# Side-chain preferences of a minibinder against RimM

The target was the ribosome maturation factor RimM from Nitrospirales: MLAPVLSPTSPTADSLVTIGRILKPFGVRGEVKVESLSDVPGRFEGLQTVYLTLPHEGATPRATTVTHVRKVTAGYLMKCSSFSTPEEATHFRGAWIQIPVSPELPRDPDTFYHFELIGLRVEDPDGQEMGTVEEILEYPQHHVLVVRNQEAEFLIPANRRTIENVDLDNQCLHVASKEWWDISHAL

The starting design was an 87-residue minibinder: MKKPKPKTKKQKELFELIERFIKKQEAFIDFIAQDLKSMSKEERFETKLNVMVDFFIRLLKKNKPDFPYKKFLDDIRRYIAYLLSLR

The predicted pose of the binder on its target:
Amino acid sequence: MLAPVLSPTSPTADSLVTIGRILKPFGVRGEVKVESLSDVPGRFEGLQTVYLTLPHEGATPRATTVTHVRKVTAGYLMKCSSFSTPEEATHFRGAWIQIPVSPELPRDPDTFYHFELIGLRVEDPDGQEMGTVEEILEYPQHHVLVVRNQEAEFLIPANRRTIENVDLDNQCLHVASKEWWDISHAL
Amino acid sequence: MKKPKPKTKKQKELFELIERFIKKQEAFIDFIAQDLKSMSKEERFETKLNVMVDFFIRLLKKNKPDFPYKKFLDDIRRYIAYLLSLR
């Protein structure tokens, strides 16, 4: 969750932040299995209203009420007022689960949530595109961004020495140097 | 820590690949060590080891997709640990 990245960026109060993803319907009463994309303790247990956004360009968030959530071995099982049968729940397979940034989600300066970083376009110091953040590898006190394009894969430590700026408004991350690891041709 | 010795031709090939990988990554290893200064000596070593094992496996899968890396996971970890211990 926490990425120790220095950034002056402040999202608007109306911004939604993704805290999870619907994986599949579960059971016969309209529950769905949910993958958490948040490290905030108690995040899912405290939910009341969330927005569900289908994973295609142009999709609009749809508000729903969380009526029940419980922790399971590999995530959560969640029930929302918008669907009560597996058939209705199937429509939301793959949907992002979002909440408003301002009222519900703490933001420290120079930090970003993993879900805010996934999908960002990455540019080198010359403004040339390196690829898109596709994964974040987590280690104690150390995170590595996996950045890919069609021909290359880069492993970029996510810290103040490597990241120049994170611009959430333009969905872009600027690295401070070109010296980061290109694993496509290293052996 | 004692230097692991290869017992088969595939282990020899693997250890040579690991040696080249670690040598090429010396600056990167030093770079990430700065992020870990607040950790205990044991935790720093374990974190560096996990990072370098993960990176090597990604490289191996990408550049040598037919290499049976799953049979050699312990060898990979052990040899990388040895090379890191020399630093």
């Amino acid at each position: 969750m926490l990425a120790p990245v220095l950034s002056p960026t402040s999202p608007t109060a109306d911004s939604l932040v993704t805290i999870g993803r619907i994986l599949k319907p579960f059971g016969v009463r309209g529950e769905v299995k949910v993958e958490s994309l948040s490290d905030v303790p108690g995040r899912f247990e405290g939910l009341q209203t969330v927005y569900l956004t289908l994973p295609h360009e142009g999709a609009t968030p749809r508000a729903t009420t969380v009526t029940h959530v419980r922790k399971v071995t590999a995530g959560y099982l969640m029930k929302c007022s918008s669907f009560s049968t597996p058939e209705e729940a199937t429509h939301f397979r793959g949907a992002w689960i979002q909440i408003p940034v301002s009222p519900e989600l703490p933001r420290d300066p120079d930090t970003f949530y993993h879900f805010e970083l996934i999908g960002l376009r990455v540019e080198d110091p010359d403004g040339q595109e390196m690829g898109t953040v596709e994964e974040i590898l987590e280690y104690p006190q150390h995170h590595v961004l996996v950045v890919r394009n069609q021909e290359a894969e880069f492993l970029i430590p996510a810290n103040r020495r490597t990241i120049e700026n994170v611009d959430l408004d333009n969905q872009c991350l600027h690295v401070a140097s070109k010296e980061w690891w290109d694993i496509s041709h290293a052996l | 820590m004692k230097k692991p010795k290869p017992k088969t031709k595939k282990q020899k090939e693997l250890f040579e690949l690991i040696e080249r990988f670690i040598k090429k990554q010396e600056a990167f290893i030093d770079f990430i060590a700065q992020d870990l200064k607040s950790m205990s000596k044991e935790e720093r070593f374990e974190t560096k080891l996990n990072v370098m094992v993960d990176f090597f496996i990604r490289l191996l899968k990408k550049n040598k997709p037919d290499f049976p890396y799953k049979k050699f996971l312990d060898d990979i970890r052990r040899y990388i640990a040895y090379l890191l211990s020399l630093r």

The site on RimM combined strand residues, including Y139, H142, V144, L155 and P157, with loops bearing N159, R161 and the segment from E179 to L187. The binder met it with helices 1 and 2. All structures and outcomes here were computed, and none was tested experimentally. Mutations were made only in the binder, and each variant was built on and compared with the incumbent, the best design so far.

## 1. D54M

Binder D54, in helix 2, lay against target Y139 and hydrogen-bonded to it. On its replacement by methionine, predicted binding suffered severely. No reliable pose emerged, but methionine cannot reproduce that hydrogen bond, whose loss may explain the result.

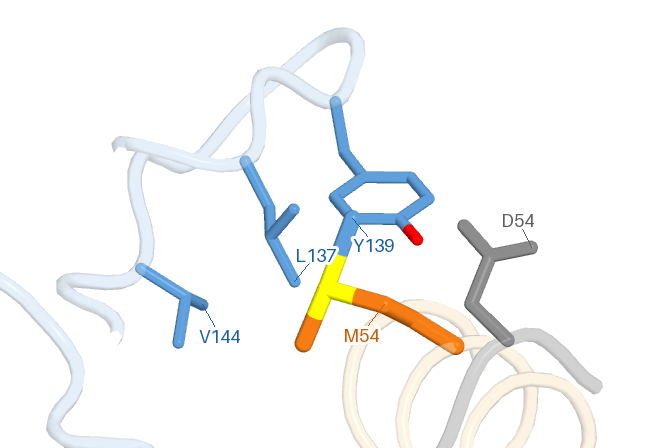
D54M, with the old side chain in gray, the new in orange, and target L137, Y139 and V144 in blue. The close-ups each come from a single predicted structure, whose polar contacts are dashed; the text follows the consensus of the predictions, so the two can differ.

## 2. F55L

Binder F55, in helix 2, rested on target V144 and L155. The F55L variant showed poorer predicted binding. Leucine retained L155 but not V144, and binder D35 lost its hydrogen bond to target H142. The smaller side chain probably covered this hydrophobic patch less fully.

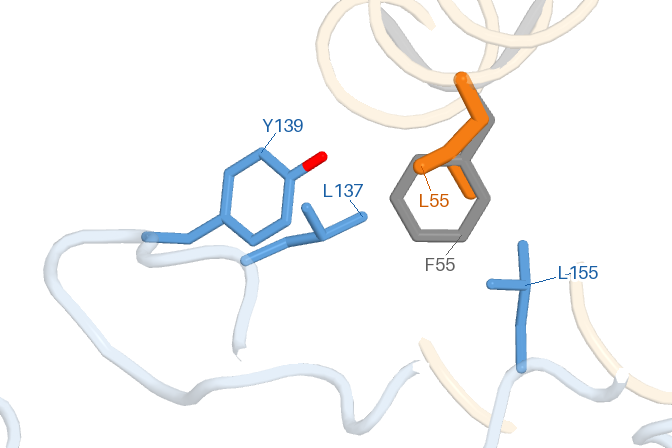
F55L near target L137, Y139 and L155, with the old binder superimposed on the new pose.

## 3. F31T/R58I

In helix 1, binder F31 touched target P157, R161, T162 and W180. In helix 2, R58 formed salt bridges with target E135 and E153 and lay along L137 and L155. The computed verdict on the pair was weaker binding. T31 touched only target E179, while I58 merely grazed the surface. The lost salt bridges were a plausible cause, although neither mutation was tested alone.

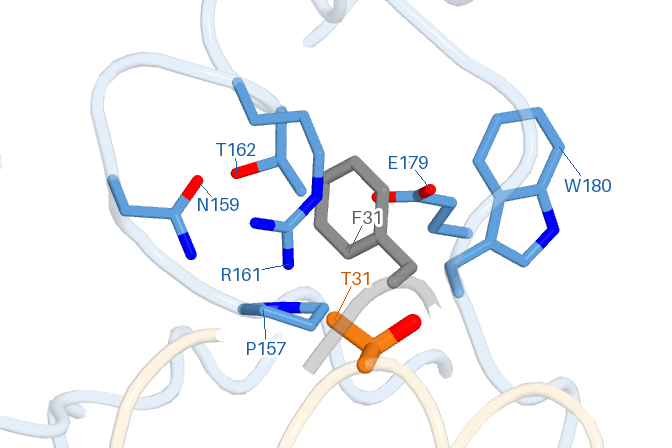
F31T among target P157, N159, R161, T162, E179 and W180.

## 4. K62N

Binder K62, in helix 2, made only glancing contact with target S184. With asparagine there, modelled binding was essentially unaffected. N62 hydrogen-bonded to target E153, but such a bond may do little more than replace one to water. The starting design remained the incumbent.

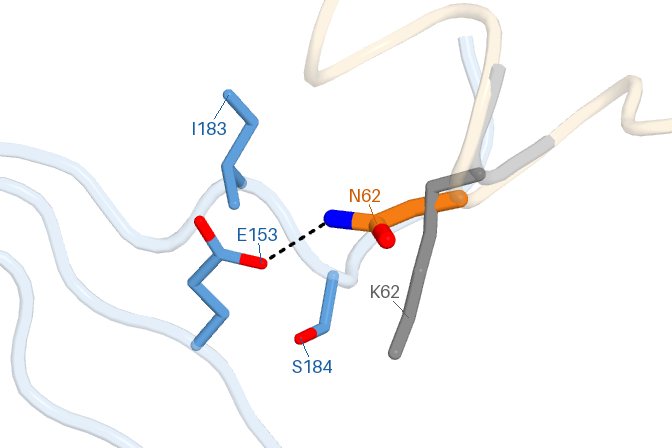
K62N beside target E153, I183 and S184.

## 5. M39S/V51L

Binder M39, in the loop between the helices, touched target P140, and V51 in helix 2 touched target Y139. This variant showed a decline in predicted binding. S39 hydrogen-bonded to target Q141 and L51 stayed on Y139, but helix 1 lost packing against target H142 and W180. Either the shorter loop residue or the bulkier leucine could have disturbed the fit.

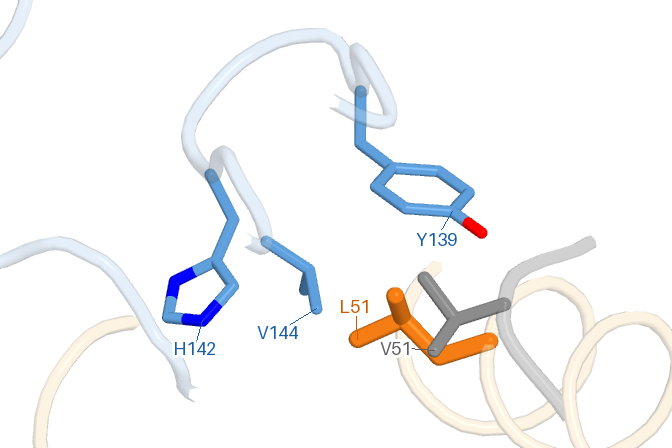
V51L beside target Y139, H142 and V144.

## 6. F28Y

Binder F28, in helix 1, sat against target P157. The verdict on F28Y was improved predicted binding, and the variant became the incumbent. Tyrosine preserved the proline contact and added a hydrogen bond to target H142. Its hydroxyl probably supplied a polar partner without sacrificing the packing of the ring.

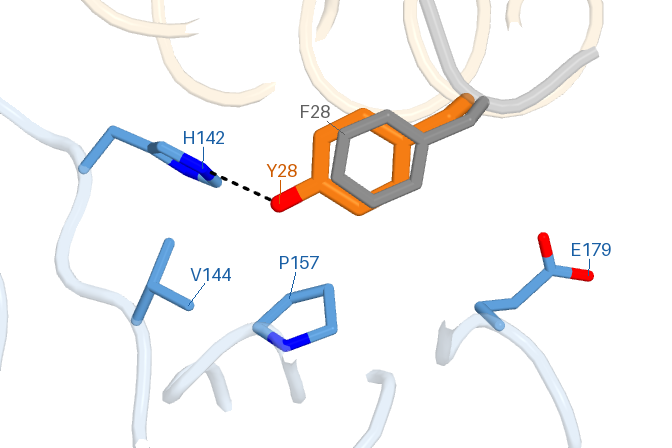
F28Y with target H142, V144, P157 and E179.

## 7. V51W

Tryptophan replaced binder V51, a compact neighbour of target Y139. Expected binding suffered greatly. W51 reached target Y139, H142 and V144, but binder Y28 lost its hydrogen bond to H142, I32 its packing on H142, and D54 its packing on Y139. As with the leucine variant, added bulk may have displaced more useful interactions.

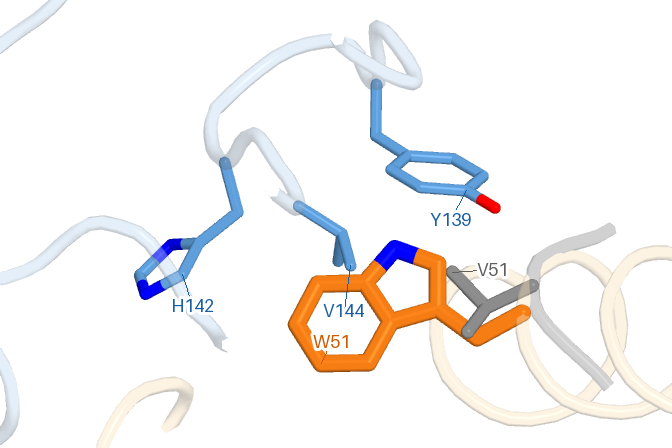
V51W against target Y139, H142 and V144.

## 8. F21V/R58K

Binder F21, in helix 1, had no persistent target contact, whereas R58 paired with target E135 and E153 and touched L137. The F21V/R58K variant showed much poorer predicted binding. It could not be placed with confidence, so contacts offered no explanation. Lysine keeps the charge but lacks arginine's reach and branched head, while valine might have destabilized helix 1.

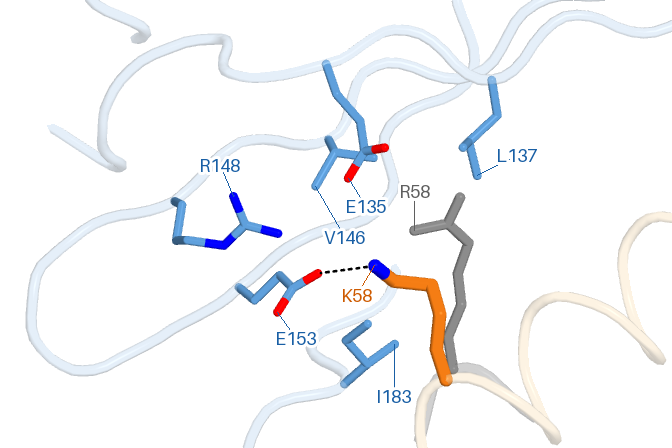
R58K near target E135, L137, R148 and E153.

## 9. N63Q

Binder N63, in helix 2, leaned on target L187. With N63Q, computed binding held about steady, and the mutation was not retained. Glutamine hydrogen-bonded to the backbone of target I183 and S184 instead, apparently an exchange of similar value.

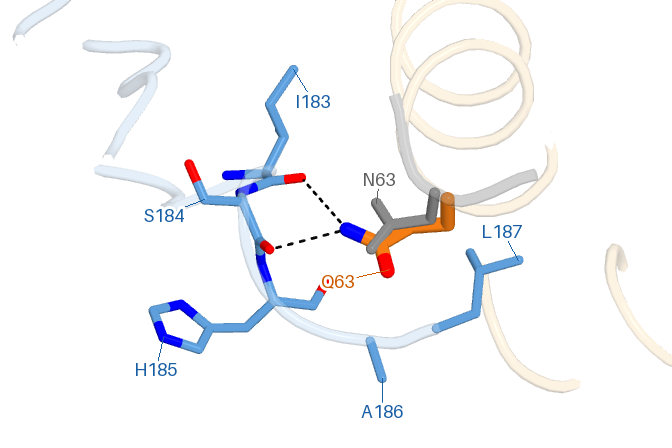
N63Q alongside target residues I183 to L187.

## 10. M39V/K62W

In the incumbent, M39 touched target P140 and Q141, and K62 brushed target S184. Predicted binding was little affected by the pair, and the incumbent stood. V39 kept only Q141, while W62 spread over target E151, A152, E153 and S184 and hydrogen-bonded to E153. Either this added surface contributed little, or the mutations offset one another.

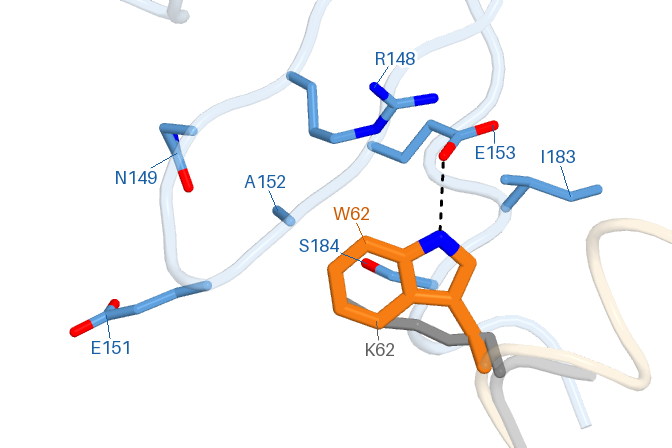
K62W near target E151, A152, E153 and S184, with the old binder superimposed on the new pose.

## 11. F31D/F55I

Binder F31 contacted target P157 and R161, and binder F55 covered target V144 and L155. This variant showed weaker modelled binding. D31 gained a salt bridge to R161 but left P157, I55 lost V144, and binder D35 no longer hydrogen-bonded to target N159. The resemblance to F55L suggested that isoleucine bore some of the cost, though its share was not isolated.

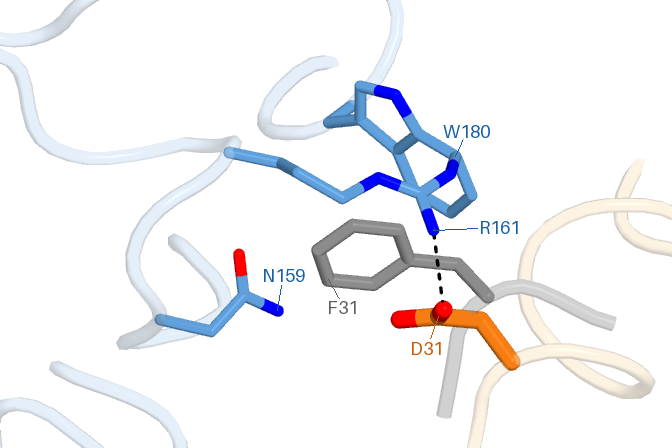
F31D near target N159, R161 and W180, with the old binder superimposed on the new pose.

## 12. I32T/F55N

Both mutations made hydrophobic binder positions more polar: I32 in helix 1 had rested on target H142, and F55 on target V144 and L155. The computed verdict was far worse binding, and no dependable pose was obtained. Asparagine probably suited the nonpolar patch poorly, although threonine may also have contributed.

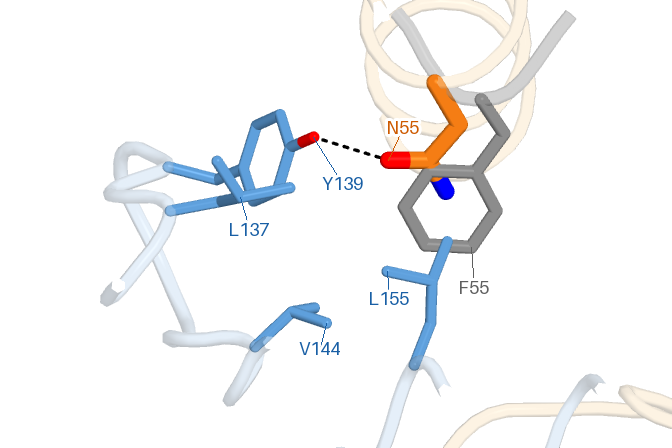
F55N with target L137, Y139, V144 and L155.

## 13. Y28F/F31E

Binder Y28 hydrogen-bonded to target H142 and shared target P157 with binder F31, which also touched target R161. With Y28F/F31E, predicted binding suffered. E31 formed a salt bridge with R161 and a hydrogen bond with target N159, but F28 lacked the bond to H142. Reversing F28Y probably accounted for part of the decline, leaving the effect of glutamate uncertain.

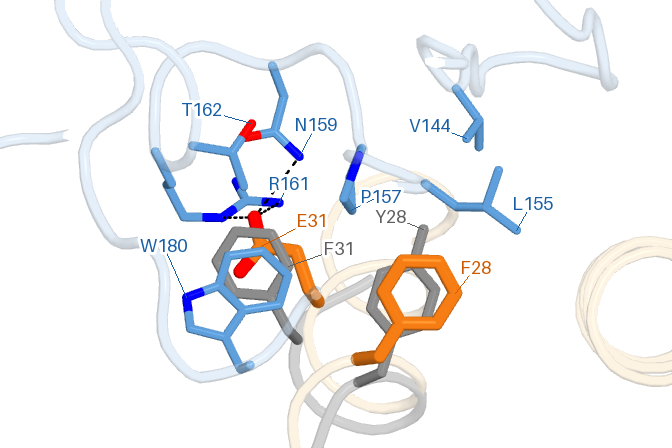
Y28F/F31E among target P157, N159, R161, T162 and W180.

## 14. F31N/K64E

Binder F31 lay against target P157 and R161, with a backbone hydrogen bond to the latter, while the binder's loop residue K64 had no lasting target contact. The F31N/K64E variant showed better predicted binding, and both mutations were carried forward. N31 kept P157 and the backbone bond, adding hydrogen bonds to target N159, R161, T162 and E179; E64 remained unengaged. An amide, both donor and acceptor, plausibly suited this polar pocket, but a contribution from K64E could not be excluded.

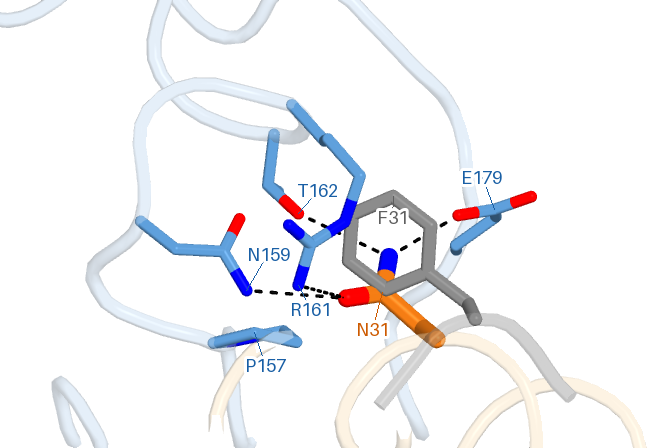
F31N among target P157, N159, R161, T162 and E179.

## 15. I32M/K48E

Binder I32 touched target H142, whereas K48 in helix 2 had no stable partner on the target. The verdict was stronger predicted binding, making this variant the incumbent. M32 still rested on H142, and E48 made no consistent contact, so the contacts did not explain the gain. Methionine's flexibility or the binder's reduced positive charge might have helped.

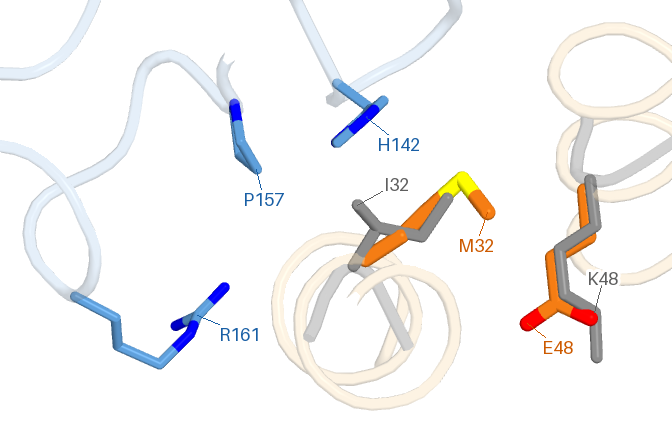
I32M/K48E, with target H142, P157 and R161.

## The resulting design and the preferences of the site

The best design carried F28Y/F31N/I32M/K48E/K64E and ranked far above the start in predicted binding: MKKPKPKTKKQKELFELIERFIKKQEAYIDNMAQDLKSMSKEERFETELNVMVDFFIRLLKKNEPDFPYKKFLDDIRRYIAYLLSLR

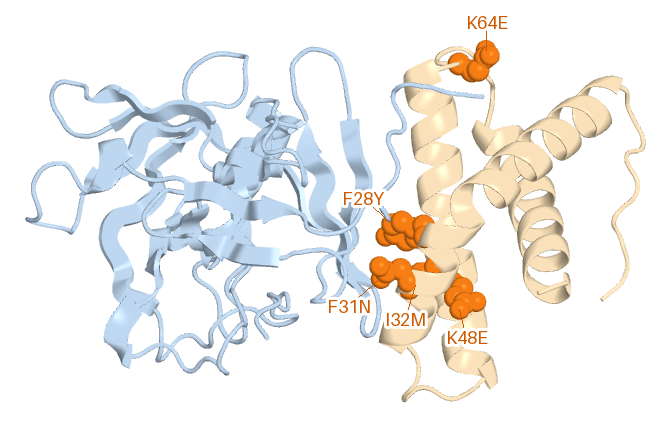
The final complex, with the target in pale blue, the binder in pale orange and side chains differing from the start as orange spheres.

On binder helix 1, the predictions favored tyrosine at 28, covering target P157 while hydrogen-bonding to H142. They also favored asparagine at 31, in the polar pocket around target N159 and R161, and methionine at 32 against H142, although each arrived with a lysine-to-glutamate mutation outside the interface. Binder D35, never varied, linked target H142, N159 and R161.

On helix 2, they favored a small valine at 51 and a hydrogen-bonding aspartate at 54 beside target Y139, and phenylalanine at 55 over target V144 and L155. Arginine at 58, paired with target E135 and E153, also appeared worth keeping, on the evidence of double mutants alone. Binder positions 62 and 63 tolerated the changes tried. The predictions argued against enlarging 51, making 54 nonpolar or shrinking 55, and against treating extra contacts as sufficient evidence of a better design.